User: The target is the bacterial molybdenum cofactor biosynthesis protein MoaD: MEIKVRLFATLREGRGKELMISLDDHPTTQMIIDQLNIKKEDVAILLINGRDGALDRVLEKTDVVSLFPPVGGG
The starting design is a 74-residue minibinder: SNNNASPAEVRRMIGTLIKDVDEIIPIKAEKGMSAATKQKLLDVKADFKSVAKNDPTLKAARATFRKFKEILKD

A model of the two together, with the target as the first chain:
């Protein structure tokens, strides 16, 4: 299953603005950030289809995940 | 990267944050964003511009980002 991921601010560095991530059955945002080598602490905002989401929510193939990092790192 | 960013560095971060607000608006609108939520996003964009002009500190940028994050829960 492929999931569209939009990355914001510094998360784009070395990765790009928009990605298609291939995942097995029952994909979650936690699996996406693991595959992208993004730490949980570096996700300040997580949106699924523009609405507040959860790392462990099971995604559907039409879902779009948007990830924002904290301001100023750390 | 340190926690005592210069005014120039903060203004650059704010430029990115303003772009992030502009990019998330159509994503939320596609899923049925209320007029009230849209106005809040426009207001936080204005707050980012005011921080860049009047108080370009990491503290002020982070405070405004927290407002942005809360709006995205709507």
Where do they meet?

Reply: Binder helices 1 and 3 cover a hydrophobic patch that includes target Phe8, Ile45, Leu47, Phe68 and Val71. Charged target residues, including Arg6, Arg12, Arg51 and Asp52, border it. The structures and binding effects here, however plausible, are computed rather than measured.

User: Does T16K give this binder better affinity than the starting design has?

Reply: No, poorer predicted affinity. Thr16, on binder helix 1, rests against target Ala9, while lysine forms a salt bridge with target Glu13 instead. That pairing apparently does not repay the lost packing.

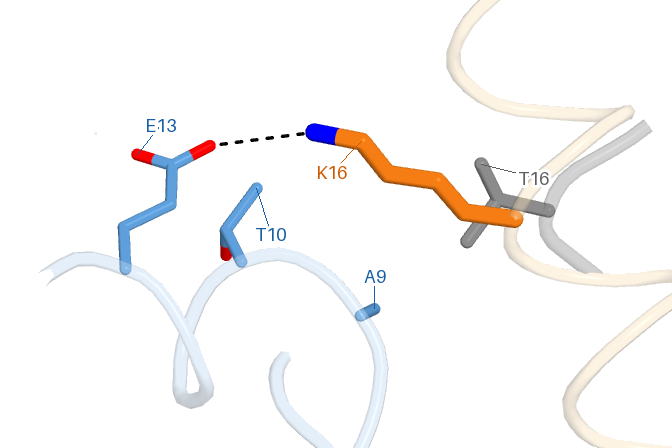
T16K, with the old side chain gray, the new one orange, and target Ala9, Thr10 and Glu13 blue. Dashes in these pictures mark polar contacts in a single prediction; only those that persist from model to model count as bonds in the text.

User: If K31E were made, would binding suffer?

Reply: No, predicted binding would actually improve. This helix 1 position keeps its contact with target Asn49 and gains a backbone hydrogen bond to target Arg51. Removing a positive charge near that arginine may also help. This variant becomes the baseline, the design that subsequent mutations build on.

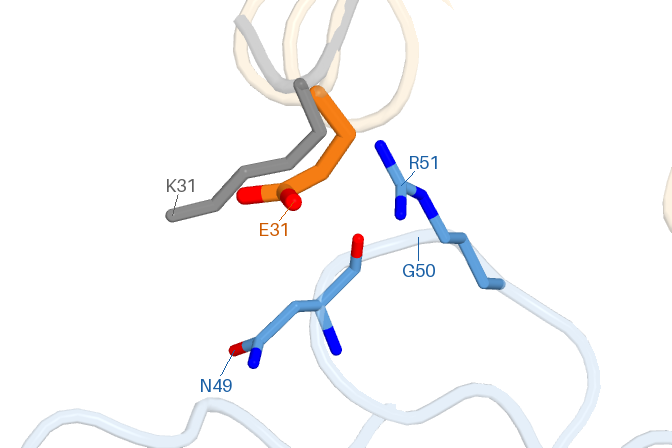
K31E beside target Asn49, Gly50 and Arg51.

User: How would binding shift if the binder took on E23W/E31S?

Reply: It is predicted to weaken. Glu23, on binder helix 1, trades its salt bridge with target Arg12 for tryptophan packing against target Phe8 and Lys17. Serine keeps the backbone bond to target Arg51. The lost bridge may be responsible, although binder Asp20 picks up one with the same arginine and neither mutation is isolated.

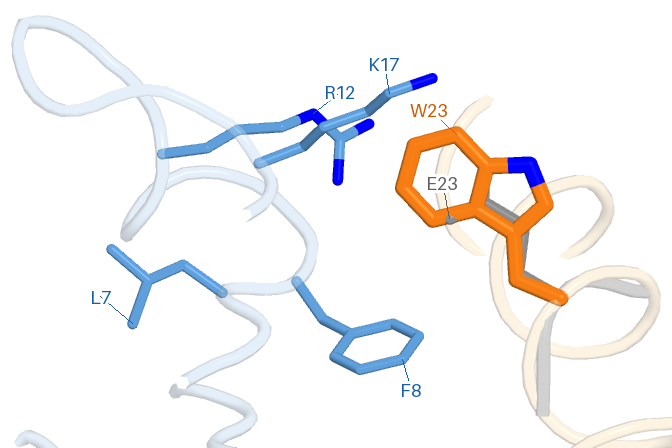
E23W with target Phe8, Arg12 and Lys17.

User: Would one anticipate the N2L variant binding less well than the baseline?

Reply: No, comparable binding is expected. Asn2, in a binder loop, only grazes target Gly72, and leucine finds no lasting partner. The baseline keeps asparagine.

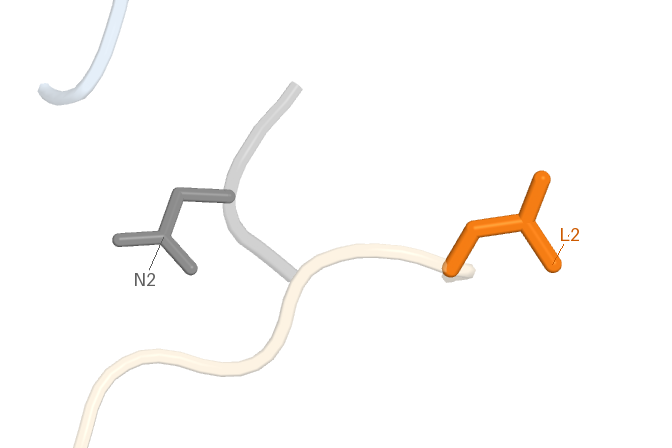
N2L, with the old binder superimposed on the new pose.

User: What's I27D/F65I likely to do to binding?

Reply: Diminish it sharply, by prediction. In the baseline, Ile27 on binder helix 1 lies against target Arg6, and Phe65 on binder helix 3 covers target Ala44, Ile45 and Val71. The variant cannot be placed reliably, so its contacts are unknown. Disturbing hydrophobic packing on both helices is a plausible cause.

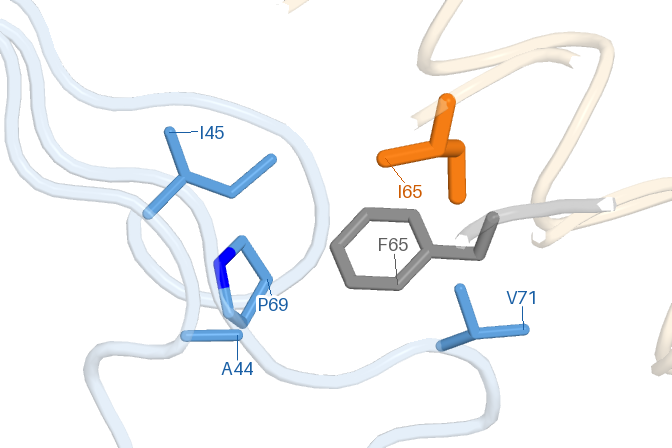
F65I with target Ala44, Ile45, Pro69 and Val71.

User: Is it true, as my colleague thinks, that E23D/L58M binds more poorly than the baseline?

Reply: Yes, the prediction agrees with your colleague. Aspartate retains the bridge to target Arg12 and touches target Phe8, while methionine on helix 3 meets target Val71 more fully than leucine does. Elsewhere, binder Asp20 gains contact with target Ala9, but binder Met13 and Lys73 lose target Gly72 and Asp52, respectively. These mixed changes offer no clear explanation.

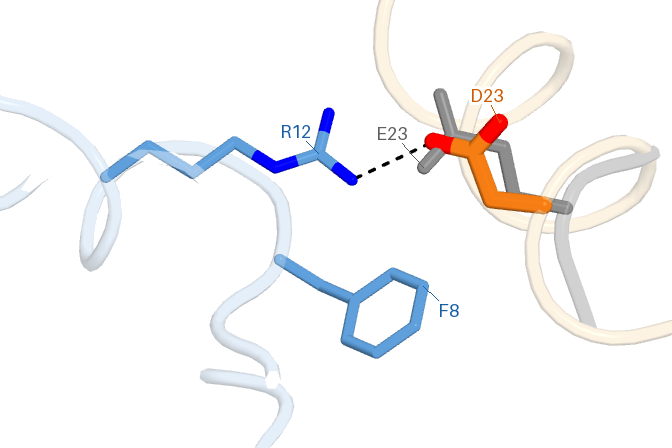
E23D beside target Phe8 and Arg12.

User: Does E23A give better affinity than the baseline has?

Reply: No, far poorer predicted affinity. Alanine loses the salt bridge to target Arg12 and scarcely reaches target Phe8. This single mutation suggests that glutamate's charge, its reach, or both matter here.

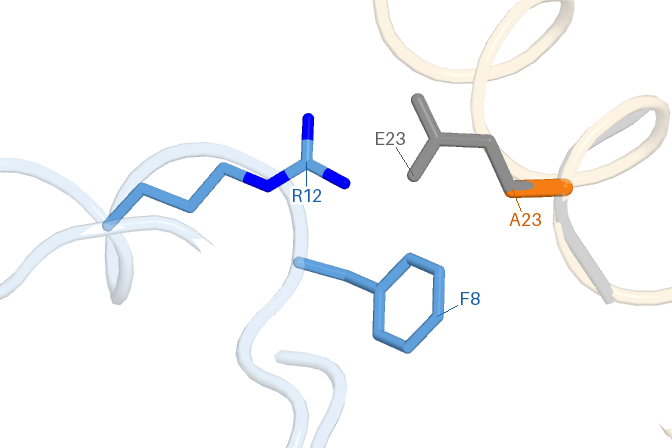
E23A beside target Phe8 and Arg12.

User: If R62L were made, would binding suffer?

Reply: Yes, predicted binding would suffer greatly. Arg62, on binder helix 3, lies against target Val71 and hydrogen-bonds to its backbone. Leucine preserves only the packing, so the polar interaction seems important in this pose.

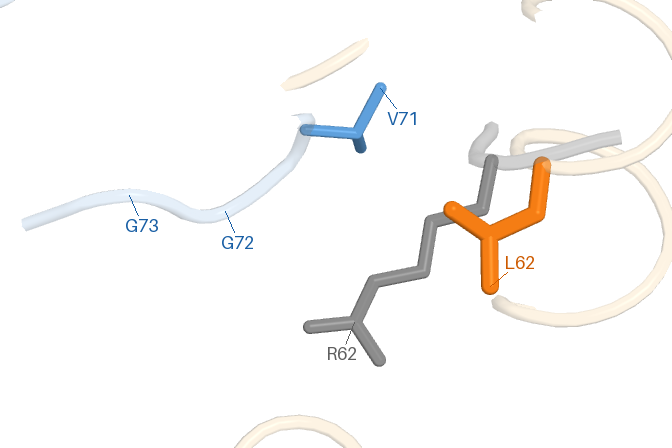
R62L with target Val71, Gly72 and Gly73.

User: How would binding shift with I24Y/E31D?

Reply: It is expected to weaken. Ile24, on binder helix 1, contacts target Leu47 and Phe68, whereas tyrosine keeps only the leucine. Aspartate loses the backbone bond to target Arg51 and merely brushes target Asn49 and Gly50. Either mutation could contribute.

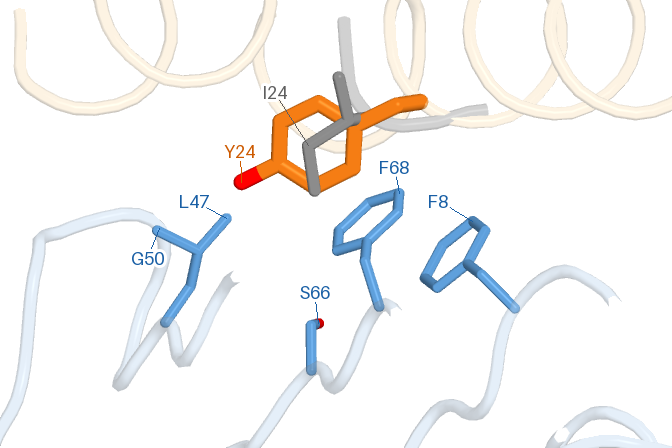
I24Y among target Phe8, Leu47, Gly50, Ser66 and Phe68.

User: Would one anticipate K19E/L72H binding less well than the baseline?

Reply: No, better binding is predicted. Lys19, on binder helix 1, sits near the positive target Arg12 and Lys17, so glutamate may relieve repulsion despite making no stable contact. On helix 3, histidine keeps leucine's packing against target Ile45 and Leu47, and its backbone gains a hydrogen bond with that of target Asp52. The credit cannot be divided, and both mutations join the baseline.

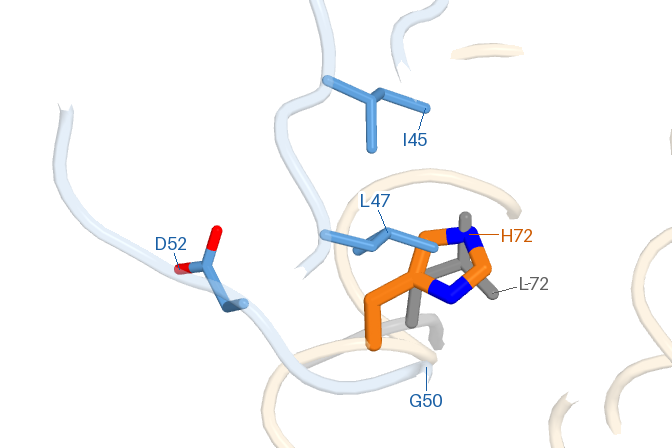
L72H with target Ile45, Leu47, Gly50 and Asp52.

User: What's T16K likely to do on this baseline?

Reply: Diminish predicted binding again. Threonine's contact with target Ala9 goes, and this time lysine has no consistent partner. Both results suggest that the compact residue fits better.

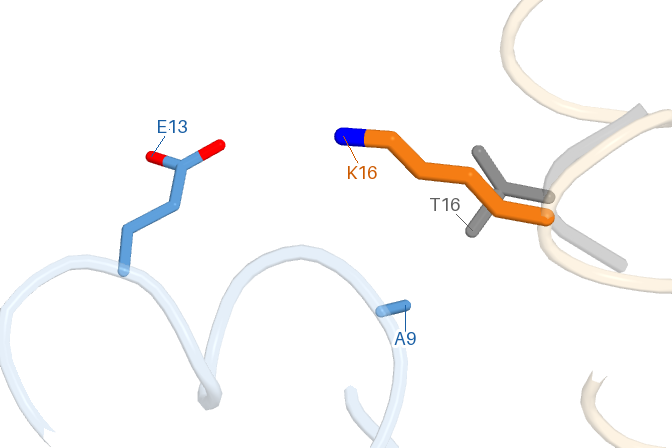
T16K near target Ala9 and Glu13.

User: My colleague thinks F65W binds more poorly than the baseline. Is that true?

Reply: Yes, and the predicted loss is large. Tryptophan touches target Ala44, Ile45 and Val71 just as phenylalanine does, while binder Lys73 loses target Asp52. The bigger ring may fit awkwardly, but the contacts hardly explain so large a drop.

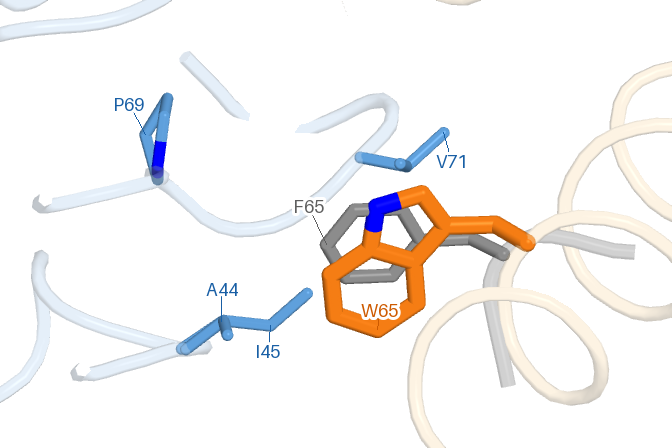
F65W with target Ala44, Ile45, Pro69 and Val71.

User: Does R62D/K69R give better affinity than the baseline has?

Reply: No, poorer computed affinity. Both helix 3 positions lose hydrogen bonds to the target backbone. Aspartate hardly reaches target Val71, and arginine keeps lysine's packing against target Ile45 without its bond to target Ala44. Either loss could matter.

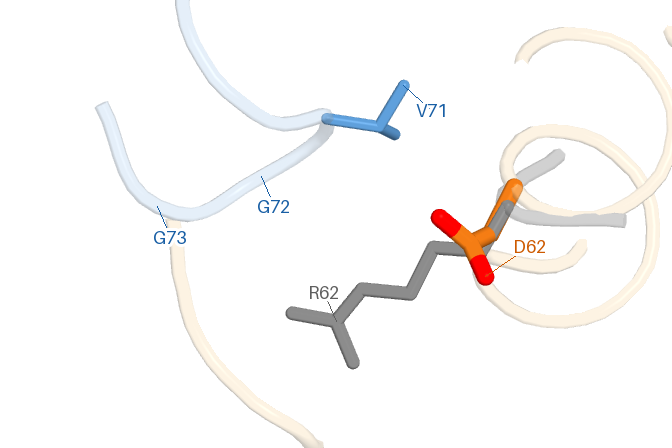
R62D with target Val71, Gly72 and Gly73.

User: If E31A were made, would binding suffer?

Reply: No, it is predicted to hold steady. Alanine still touches target Asn49 but lacks the bond to target Arg51. The earlier K31E gain may therefore come mostly from removing lysine. The baseline keeps glutamate.

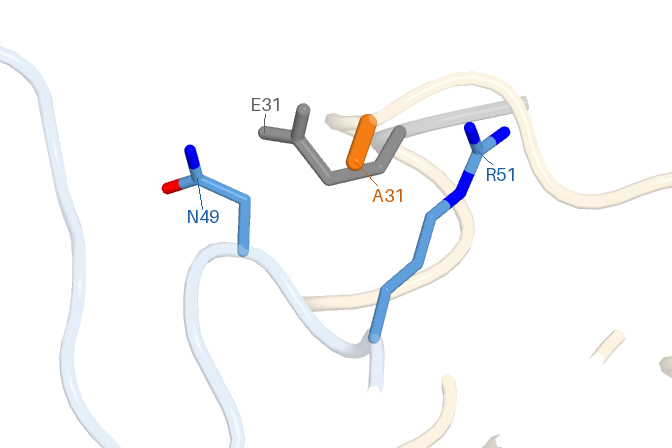
E31A beside target Asn49 and Arg51.

User: How would binding shift if the binder took on K69W?

Reply: It is predicted to weaken severely. Binder Lys69 bonds to the backbone of target Ala44 and lies along target Ile45. A bulky, rigid ring probably cannot do the same, though the variant's pose is too uncertain to tell.

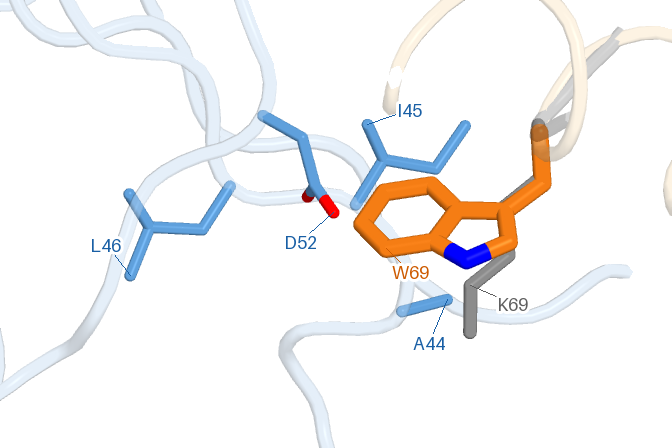
K69W superimposed on the earlier design's pose, with target Ala44, Ile45, Leu46 and Asp52.

User: Would one anticipate D20Y binding less well than the baseline?

Reply: No, better binding is expected. Asp20, on binder helix 1, lies against target Phe8 and Phe68. Tyrosine contacts target Ala9, Phe68 and Val71 and hydrogen-bonds to the backbone of target Pro69. A ring with a polar tip plausibly suits this hydrophobic surface better than a charge does.

The pose also shifts. Binder Met13 and Thr16 reach target Val71, the threonine leaving target Ala9. Binder Ile27 moves from target Arg6 to Phe8, and binder Arg62 loses its bond to target Val71. D20Y joins the baseline.

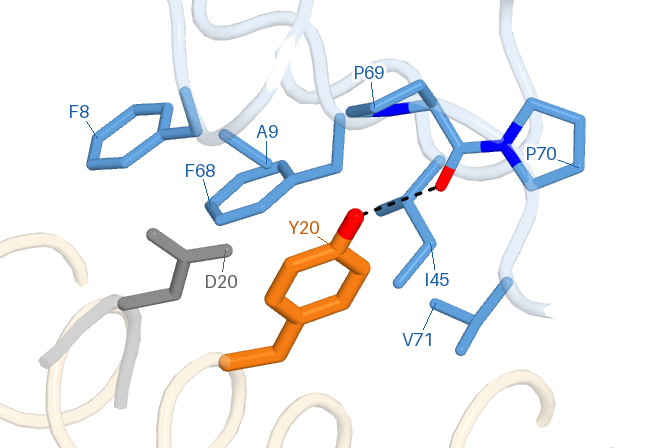
D20Y among target Phe8, Ala9, Phe68, Pro69 and Val71.

User: What's F68M likely to do to binding?

Reply: Diminish it greatly, by prediction. The binder's own Phe68, on helix 3, presses against target Ile45, which methionine only skims. The flexible chain seems a poor substitute for the ring's broad face.

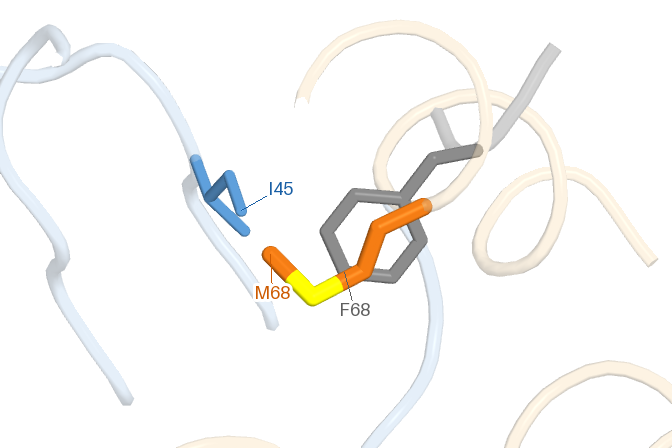
F68M beside target Ile45.

User: Is my colleague correct that F65Y binds more poorly than the baseline?

Reply: No, modelled binding is comparable. In the shifted pose, binder Phe65 rests on target Ile45. Tyrosine touches target Ala44 and Ile45 only lightly, and binder Lys73 loses target Asp52, apparently at little cost. The baseline keeps phenylalanine.

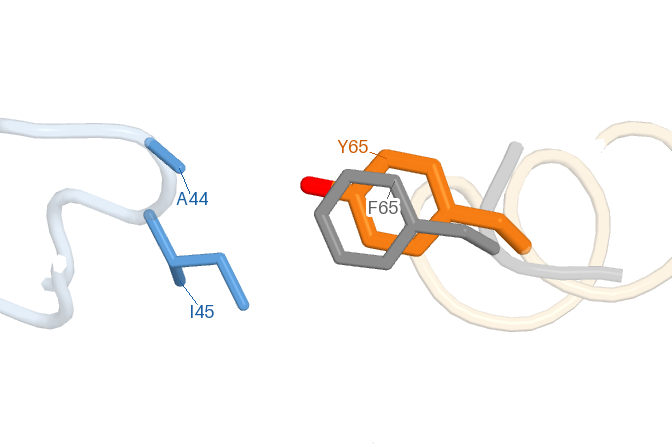
F65Y beside target Ala44 and Ile45.

User: Does D74E give better affinity than the baseline has?

Reply: No, about equal predicted affinity. At the binder's looped end, either acid makes only glancing contact with target Arg51, so the extra length seems to add nothing. Aspartate stays.

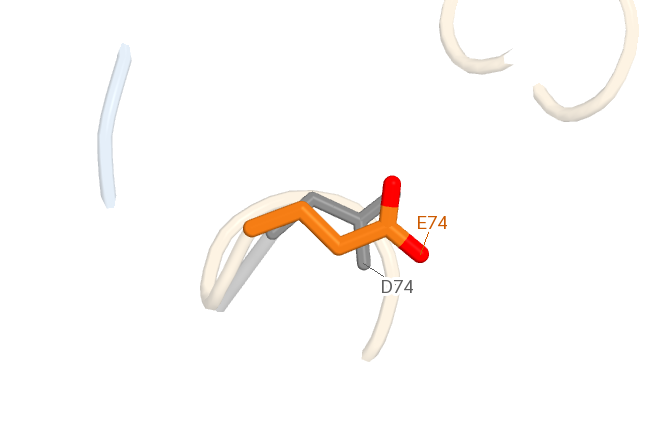
A close-up of D74E.

User: Which design comes out best overall?

Reply: The one carrying K19E/D20Y/K31E/L72H: SNNNASPAEVRRMIGTLIEYVDEIIPIKAEEGMSAATKQKLLDVKADFKSVAKNDPTLKAARATFRKFKEIHKD
It is predicted to bind far better than the starting design, and its interface is modelled with confidence.

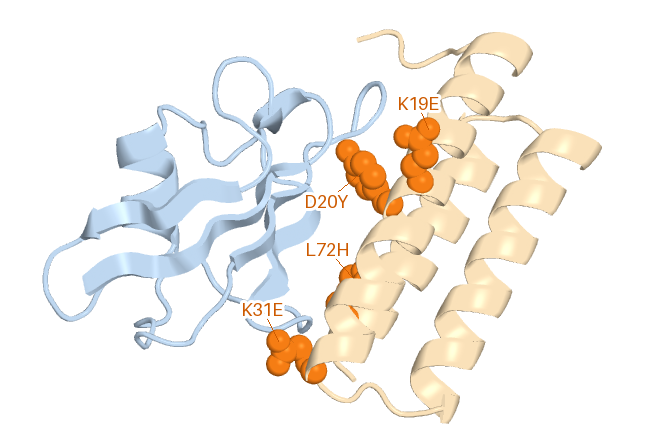
The final complex, with the target pale blue, the binder pale orange, and the side chains changed by K19E/D20Y/K31E/L72H as orange spheres.

User: What does this target want from a binder?

Reply: The predictions favor a closely fitted hydrophobic center. On binder helix 1, Met13, Thr16 and Leu17 gather around target Val71, Tyr20 combines aromatic packing with a bond to the target backbone, Ile24 covers target Ile45, Leu47 and Phe68, and Ile27 meets target Phe8. On helix 3, facing target Ile45, they favor phenylalanine at binder position 68 and phenylalanine or tyrosine at 65.

Around that center, they favor hydrogen bonds to the target backbone: binder Lys28, Lys69 and His72 reach target Gly50, Ala44 and Asp52, respectively. Acids appear to suit the positive rim, where binder Glu30 pairs with target Arg6. Binder Glu23 and Arg62 are worth keeping, although that evidence precedes the pose shift. In the final model, Glu23 lies against target Phe8 without its salt bridge, and Arg62 lacks its hydrogen bond.

The predictions argue against lysine at binder positions 16 and 31, and possibly 19, as well as alanine at 23, leucine at 62, methionine at 68, and tryptophan at 65 or 69.